# Reading a nanobody's interface with SUMO

The starting design is a nanobody (VHH) of 121 residues, modelled against small ubiquitin-related modifier (SUMO).

Target sequence: MSEEKPKEGVKTENDHINLKVAGQDGSVVQFKIKRHTPLSKLMKAYCERQGLSIRQIRFRFDGQPINETDTPAQLEMEDEDTIDVFQQQTGGNILKGVVFSF

Starting nanobody: DVQLQESGGGSVQAGGSLTLSCTASGLTFGLYLMGWYRQAPGKERELIATINNGGRTTYKDSVQGRFIITRDNTGDNTKSTVTLQMNRLKPEDTAVYYCNTLNLYTVEETWGQGTRVTVSS

Predicted starting complex, target first:
């Protein structure tokens, strides 16, 4: 009886949430941000930590692209949610590589 | 909260040198990227150099080889001093220079008030 209900049933006011950013290489980077912080700031900090260009990657939450002005509150993110990072697919130039001879 | 105190700005002849300093206090546990931005009249503010807790640096191409960013942390990591040594200054380096901190975990940013650098030809 006491076990089946013992979550903190009362949600306390929570200014911050912990978010994970998962790369395709299996890396995970953690952030603790306010729920009203624009996620563009998180994306910039991620790029700084990883040595990546923001133009080379995309960020998604629940399969949806994250827009520059989105906040965790607006996307209804919860504590310990994961943001996924993907390589940006660009037109033609990347696909036309130099053929290596052996 | 993080507090920034900048110093070292002023006027110099082209070819001269200046050293800017920024002391950040009130740092909490975590990783901070520190850096310098500048804003020339009528231009957008631009990032010119960064340095992380481990001493790794980045530079904008236009200052690479002339500017040197360094960082000194206190033993308890509640303060850091970042310097920007600016050598072989050109009139196009004239701008207001801003110190910036970014907490790489919380993404909180703090900006200095800016220090003016004027390079005369």
């Amino acid at each position: 009886m006491s076990e089946e209900k013992p979550k903190e049933g009362v949600k306390t006011e929570n200014d911050h949430i912990n978010l994970k950013v998962a790369g395709q290489d299996g890396s995970v980077v953690q952030f603790k941000i306010k729920r009203h912080t624009p996620l563009s700031k998180l994306m910039k900090a991620y790029c700084e930590r990883q040595g990546l260009s923001i133009r080379q990657i995309r960020f998604r939450f629940d399969g949806q692209p994250i827009n520059e002005t989105d906040t965790p509150a607006q996307l209804e993110m919860e504590d310990e949610d994961t943001i996924d990072v993907f390589q940006q697919q660009t037109g033609g130039n990347i696909l036309k590589g130099v053929v290596f001879s052996f | 909260d993080v507090q920034l105190q900048e110093s070292g700005g002023g006027s110099v002849q082209a070819g001269g040198s200046l050293t800017l300093s920024c002391t950040a206090s009130g740092l909490t546990f975590g990783l901070y990227l520190m850096g310098w931005y500048r804003q020339a009249p009528g231009k957008e503010r631009e990032l010119i150099a960064t340095i992380n807790n481990g001493g790794r640096t980045t530079y904008k191409d236009s200052v690479q080889g002339r500017f040197i960013i360094t960082r000194d942390n206190t033993g308890d990591n509640t303060k850091s001093t970042v310097t920007l040594q600016m050598n072989r200054l050109k009139p196009e380096d004239t701008a207001v220079y801003y110190c910036n901190t970014l907490n790489l975990y919380t993404v909180e940013e703090t900006w200095g008030q800016g220090t003016r650098v004027t390079v005369s030809s």

The binder's CDR3 loop lies between a strand and a helix of the target. Its Val107 rests against the target's Phe31, Ile33, Lys41 and Leu42, while Tyr105 forms a backbone-to-backbone hydrogen bond with Lys32 on the strand. Along the target helix, the binder's Leu102 meets Ala45, Leu104 covers Ala45, Glu48 and Arg49, and Leu33 of CDR1 touches Glu48. Numbering is sequential along each chain, not an antibody scheme.

Every structure and binding outcome here comes from computation rather than experiment. Each step applies replacements to the working design, the best so far, and is compared with it.

## Y105S and V107S

What happens to binding when both residues become serine? It likely drops sharply, so the starting design stays.

The variant has no reliable pose. The binder's Val107 had filled a largely hydrophobic patch, which small, polar serine would cover poorly. Tyrosine's ring disappears too, so neither replacement can be blamed alone.

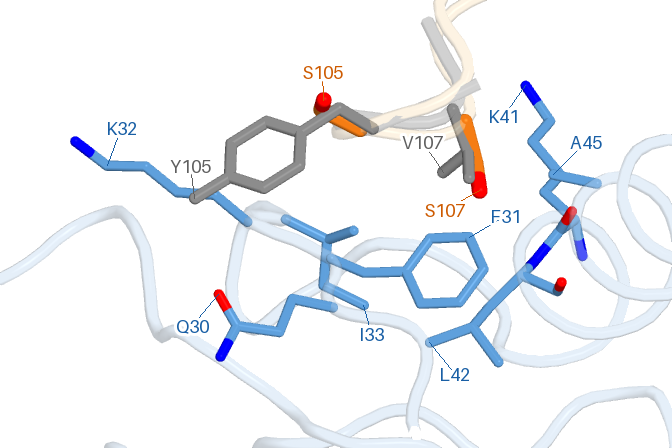
Y105S and V107S, overlaid on the earlier pose near target Phe31, Lys32 and Ile33, with old side chains gray, new ones orange and target residues blue. Each close-up shows one of several predicted models, with close polar atoms joined by dashes; the text counts only contacts that most of the models share.

## E109Q

Briefly, what does E109Q do to binding? It is predicted to impair it severely and is set aside.

Glu109 in CDR3 only grazes the target's Lys41, yet with glutamine the model cannot place the binder confidently. Lost attraction between opposite charges may contribute, but so faint a contact does not explain the size of the drop.

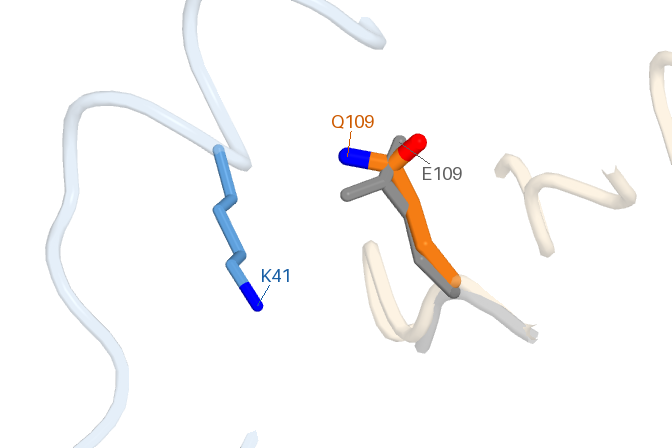
E109Q, overlaid on the earlier pose beside target Lys41.

## V107L and E109W

Is this variant a stronger binder than the working design, or a weaker one? A much weaker one, by prediction, and it is discarded.

No dependable pose remains. Leucine is hydrophobic but branches farther from the backbone than valine, and may fit the target's Phe31 and Ile33 less well. Tryptophan, however, removes Glu109, whose loss has already proved costly alone.

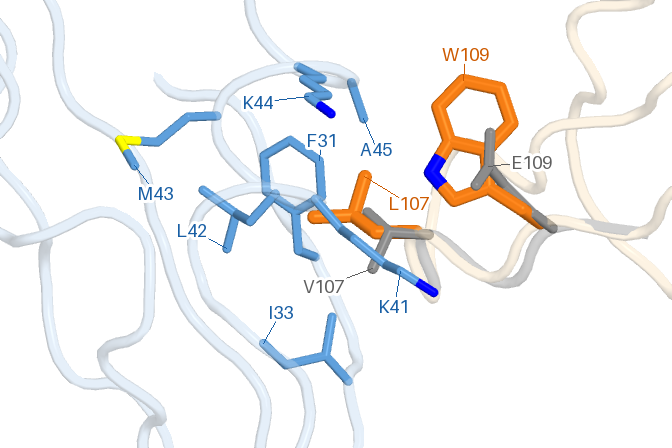
V107L and E109W, overlaid on the earlier pose near target Phe31, Ile33 and Lys41.

## T106E

Does the T106E variant bind the target more tightly? No, its computed binding is weaker, and threonine stays.

The binder's Thr106 brushes the target's Lys32 and Ile33. Glutamate might seem a natural partner for that lysine, but the resulting pose is uncertain. A nearby positive charge is apparently not enough to make an acid useful here.

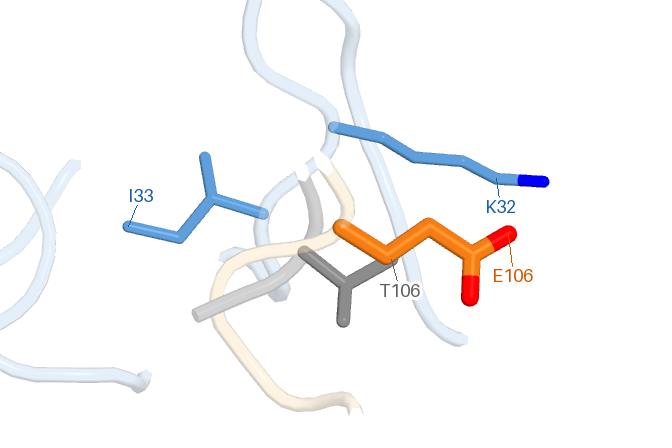
T106E beside target Lys32 and Ile33.

## L31P and V107I

Would you keep this pair or drop it? Keep it: predicted binding improves, and it becomes the working design.

Ile107 retains valine's contacts with the target's Phe31, Ile33, Lys41 and Leu42, and also reaches Thr37. It branches at the same point as valine, with one more carbon to fill the patch. Binder position 31, in CDR1, makes no steady contact before or after. The contacts point toward isoleucine, but proline could help by shaping its loop.

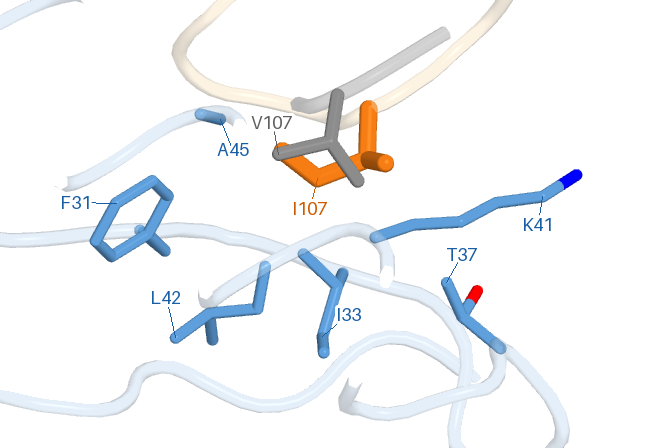
V107I among target Phe31, Ile33, Thr37, Lys41 and Leu42.

## R56L and Y105F

What happens to binding with R56L and Y105F? It likely falls a long way, so neither is kept.

Arg56 in CDR2 had hydrogen-bonded to the backbone of the target's Glu48, which leucine's side chain cannot do. The binder's Tyr105 had lain against Gln30, Phe31 and Lys32; phenylalanine keeps its ring but lacks the hydroxyl. With no trustworthy pose, the two effects cannot be separated.

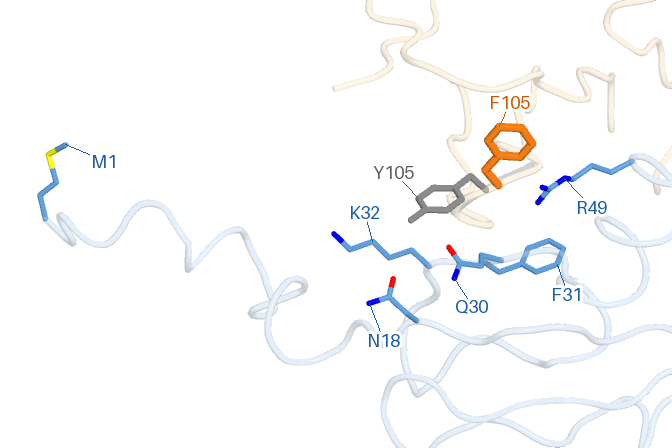
Y105F near target Gln30, Phe31 and Lys32.

## I107Q

In brief, how does I107Q affect binding? The model predicts a large loss, so isoleucine remains.

Glutamine puts a polar amide among the target's Phe31, Ile33 and Leu42, and the binder no longer docks convincingly. Burying an amide without hydrogen-bond partners is costly, which suggests that this position needs a nonpolar side chain.

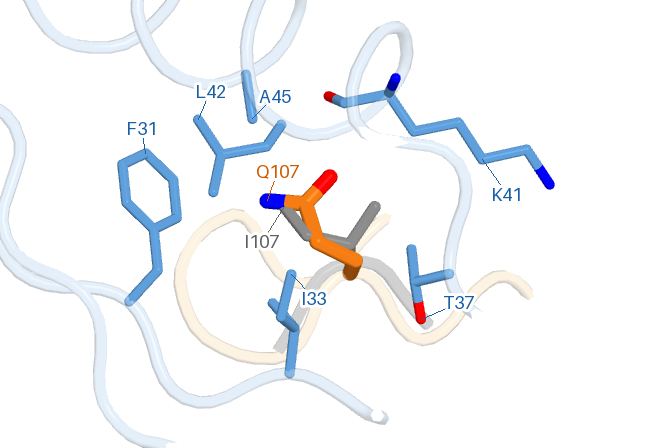
I107Q, overlaid on the earlier pose among target Phe31, Ile33 and Leu42.

## T106Y

Which better describes the T106Y variant, a stronger binder or a weaker one? A stronger one in the model, and it becomes the working design.

Where threonine made only glancing contact, tyrosine settles against the target's His16 and Lys32. Its broad ring plausibly suits lysine's long hydrocarbon stem. The binder's Ile107 gains a backbone hydrogen bond with Lys32, and Asn52 gains a hydrogen bond to Glu48. Meanwhile Tyr105 trades Gln30 and Phe31 for Arg49, and Arg56 loses its bond to Glu48, so the gain may reflect the whole rearrangement.

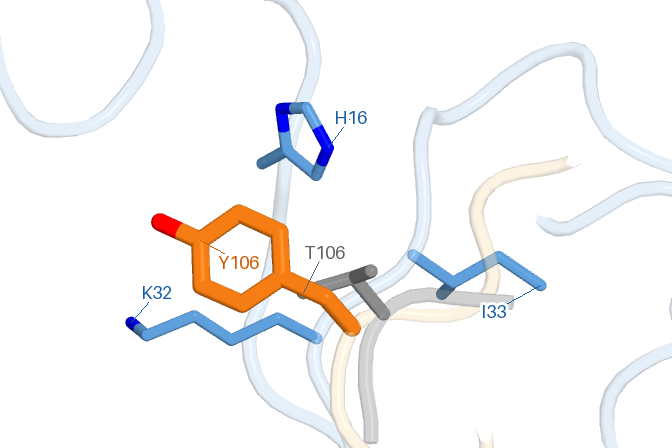
T106Y beside target His16, Lys32 and Ile33.

## L104R

Does L104R tighten binding to the target? No, binding is expected to be far weaker, and leucine stays.

The binder's Leu104 lies across Ala45, Glu48 and Arg49 of the target helix, with its backbone hydrogen-bonded to Arg49. Arginine could in principle pair with Glu48, but no credible pose emerges. It probably disrupts a close nonpolar fit while bringing positive charge next to Arg49.

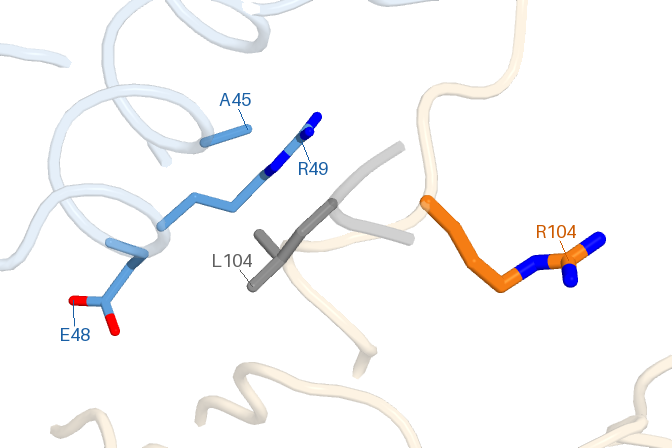
L104R, overlaid on the earlier pose by target Ala45, Glu48 and Arg49.

## Y105R and Y106D

Would you keep these two or drop them? Drop them: predicted binding suffers.

Arg105 preserves the backbone bond to the target's Lys32 and the contact with Arg49, but now two positive charges sit close together. Asp106 merely skims Lys32 and Ile33, giving up tyrosine's packing on His16 and Lys32. The binder's Ile107 also loses its backbone bond to Lys32. Repulsion and lost packing could both contribute.

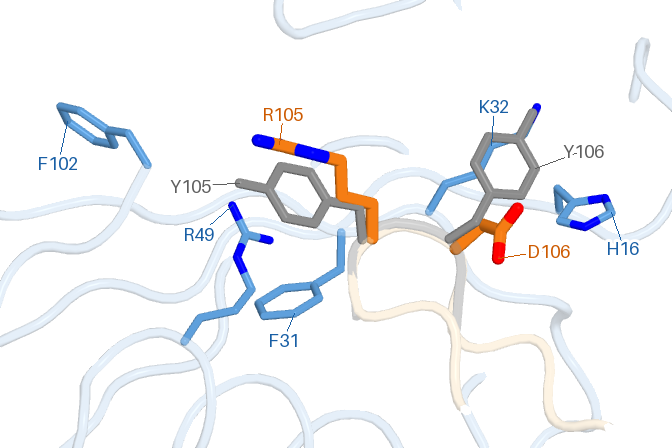
Y105R and Y106D near target His16, Lys32 and Arg49.

## L102V

What happens to binding in the L102V variant? It likely goes up, and valine joins the working design.

By now the binder's Leu102 only brushes the target's Lys41 and Lys44, and valine makes no lasting contact. The pose shifts, however: the binder's Pro31 meets Arg49, and Tyr105 leaves Arg49 to return to Gln30 and Phe31. Hydrogen bonds from Ile107 to Lys32 and from Glu108 to the target's His16 are lost. The smaller side chain may let the binder seat better overall.

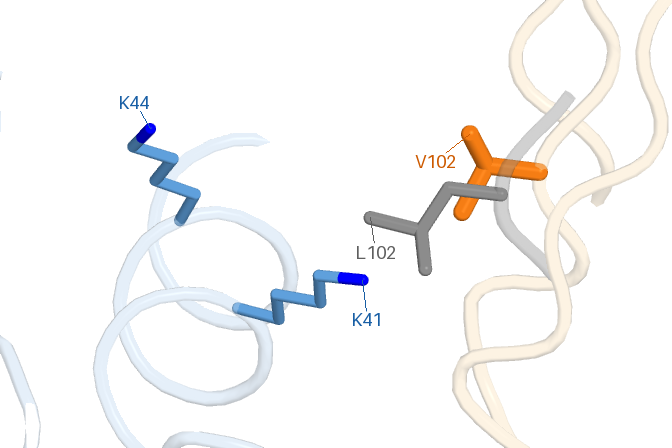
L102V near target Lys41 and Lys44.

## P31G and L104P

Briefly, what do P31G and L104P do to binding? They are predicted to impair it badly, and both are rejected.

Both binder positions had touched the target's Arg49, and the variant has no settled pose. Glycine removes the side chain at 31. Proline at 104 removes leucine's reach over the helix, constrains the backbone and lacks an amide hydrogen. Either could be responsible.

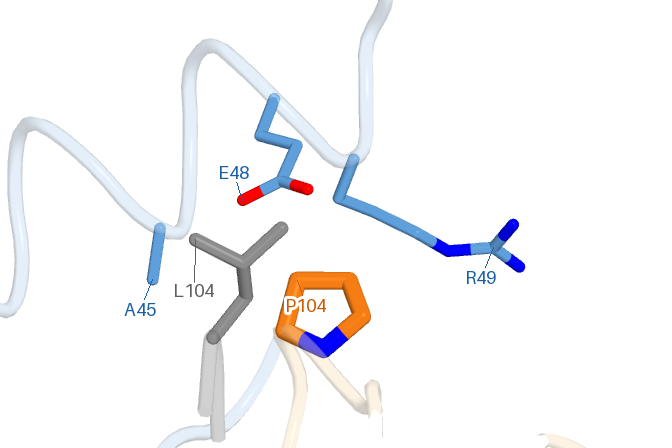
L104P beside target Ala45, Glu48 and Arg49.

## P31V and N52I

Is this variant a stronger binder or a weaker one? A stronger one, as computed, and both replacements enter the working design.

The binder's Val31 keeps proline's contact with the target's Arg49. In CDR2, Ile52 gives up asparagine's hydrogen bond to Glu48 and only lightly touches Glu48 and Arg49. That bond appears dispensable, but the contacts explain neither the gain nor which replacement supplies it.

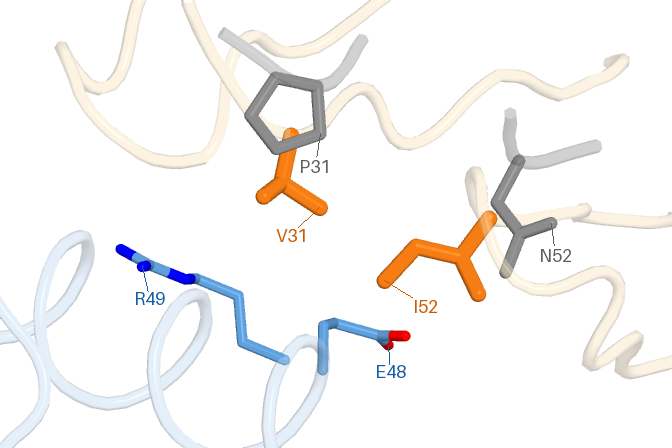
P31V and N52I beside target Glu48 and Arg49.

## Y59I

Does the Y59I variant bind more tightly? No, predicted binding is essentially unchanged, and the working design keeps tyrosine.

Neither side chain at this CDR2 position holds a steady contact with the target, which probably explains the indifference.

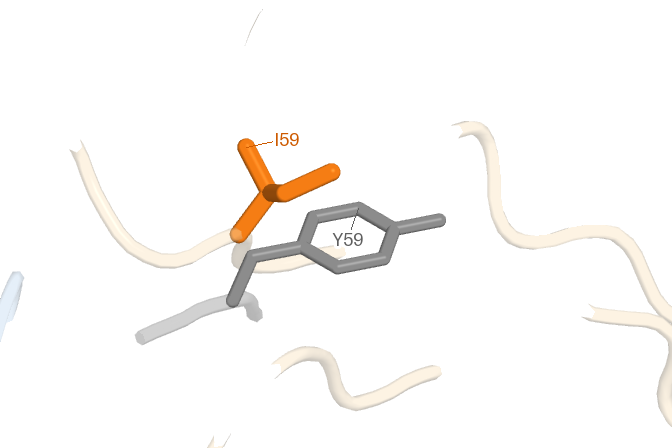
Y59I, with no target residue close enough to be drawn.

## I52V and R56Y

Would you keep this pair or drop it? Drop it: modelled binding suffers greatly.

Valine shortens a binder side chain that scarcely reaches the target. Tyrosine displaces Arg56, which is again hydrogen-bonded to the backbone of the target's Glu48. The pose becomes unreliable, and losing arginine looks the likelier cause, though this step does not isolate it.

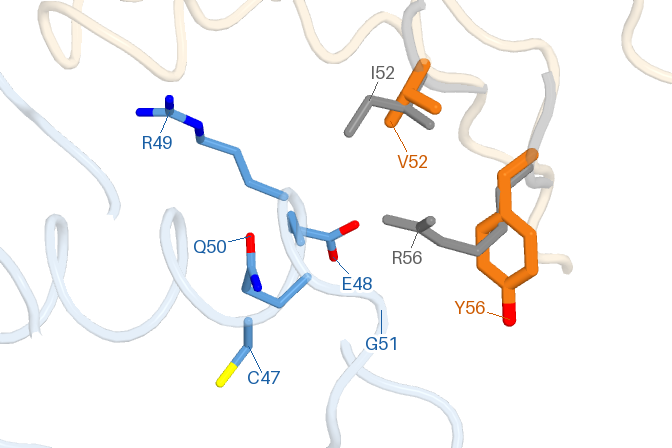
I52V and R56Y, overlaid on the earlier pose near target Glu48 and Arg49.

## Y106D and I107V

What happens to binding with Y106D and I107V? It likely falls steeply, so the working design stands.

Aspartate removes the binder's ring from the target's Lys32, while valine trims the side chain lying against Phe31, Ile33, Lys41, Leu42 and Ala45. No convincing pose results. Valine served in the starting design, so shrinking both neighbours together may be what the loop cannot tolerate.

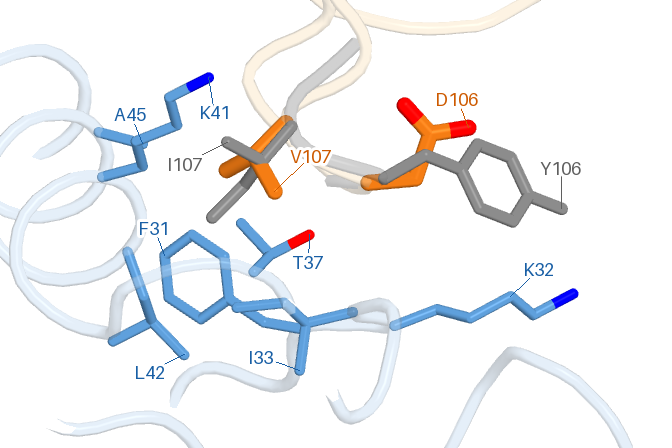
Y106D and I107V near target Phe31, Lys32, Ile33 and Leu42.

## R56S

In short, how does R56S affect binding? It is predicted to impair it severely, and arginine stays.

Serine can form hydrogen bonds, but is probably too short to reach the backbone of the target's Glu48, and the model finds no secure pose. This time the binder's Arg56 changes alone, supporting the idea that its reach or charge matters.

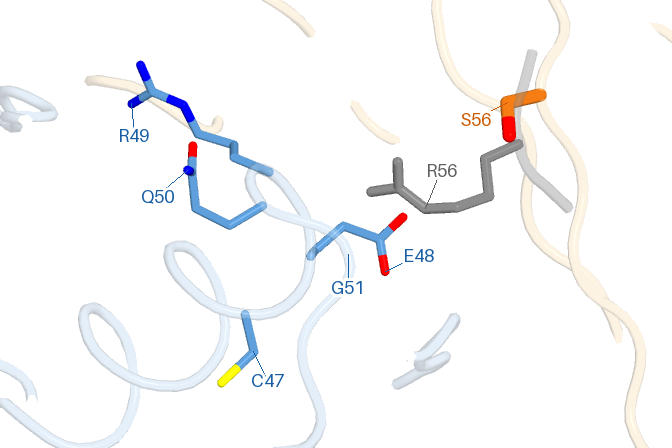
R56S near target Cys47, Glu48 and Arg49.

## The resulting design

The best design overall carries L31V, N52I, L102V, T106Y and V107I. Its interface is modelled with confidence, and its predicted binding is far better than the start's.

Final nanobody: DVQLQESGGGSVQAGGSLTLSCTASGLTFGVYLMGWYRQAPGKERELIATIINGGRTTYKDSVQGRFIITRDNTGDNTKSTVTLQMNRLKPEDTAVYYCNTVNLYYIEETWGQGTRVTVSS

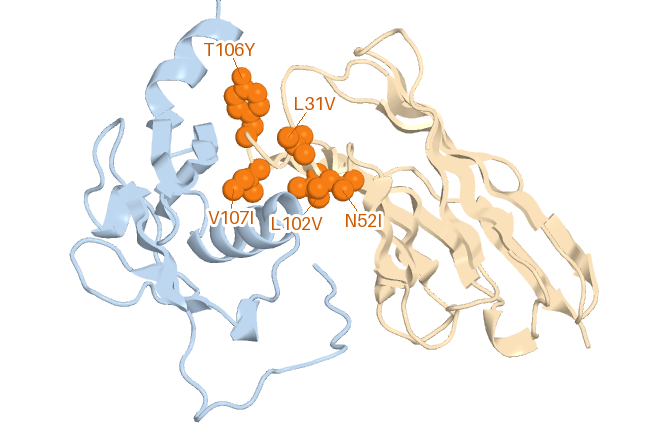
The whole final complex, with the target pale blue, the binder pale orange and side chains that differ from the start as orange spheres.

## What this target wants from a binder

The predictions favor an interface carried by CDR3 positions 104 to 107. Isoleucine at 107 fills the patch around the target's Phe31, Ile33 and Leu42, where polar side chains fare badly. Tyrosine at 106 covers Lys32, and every variant with an acid there loses ground. Tyr105 lies along the target strand and bonds to its backbone, although its side chain is never tested alone. Leucine at 104 covers the helix and its backbone bonds to Arg49; variants with arginine or proline there do poorly.

Around that core, the predictions favor a long, positive Arg56 reaching the backbone of the target's Glu48, with the binder's Val31 against Arg49 and Leu33 against Glu48. They also favor valine over leucine at 102 and retaining Glu109, though neither preference follows clearly from direct contacts. Above all, they argue against trading close nonpolar packing for charges that merely look complementary.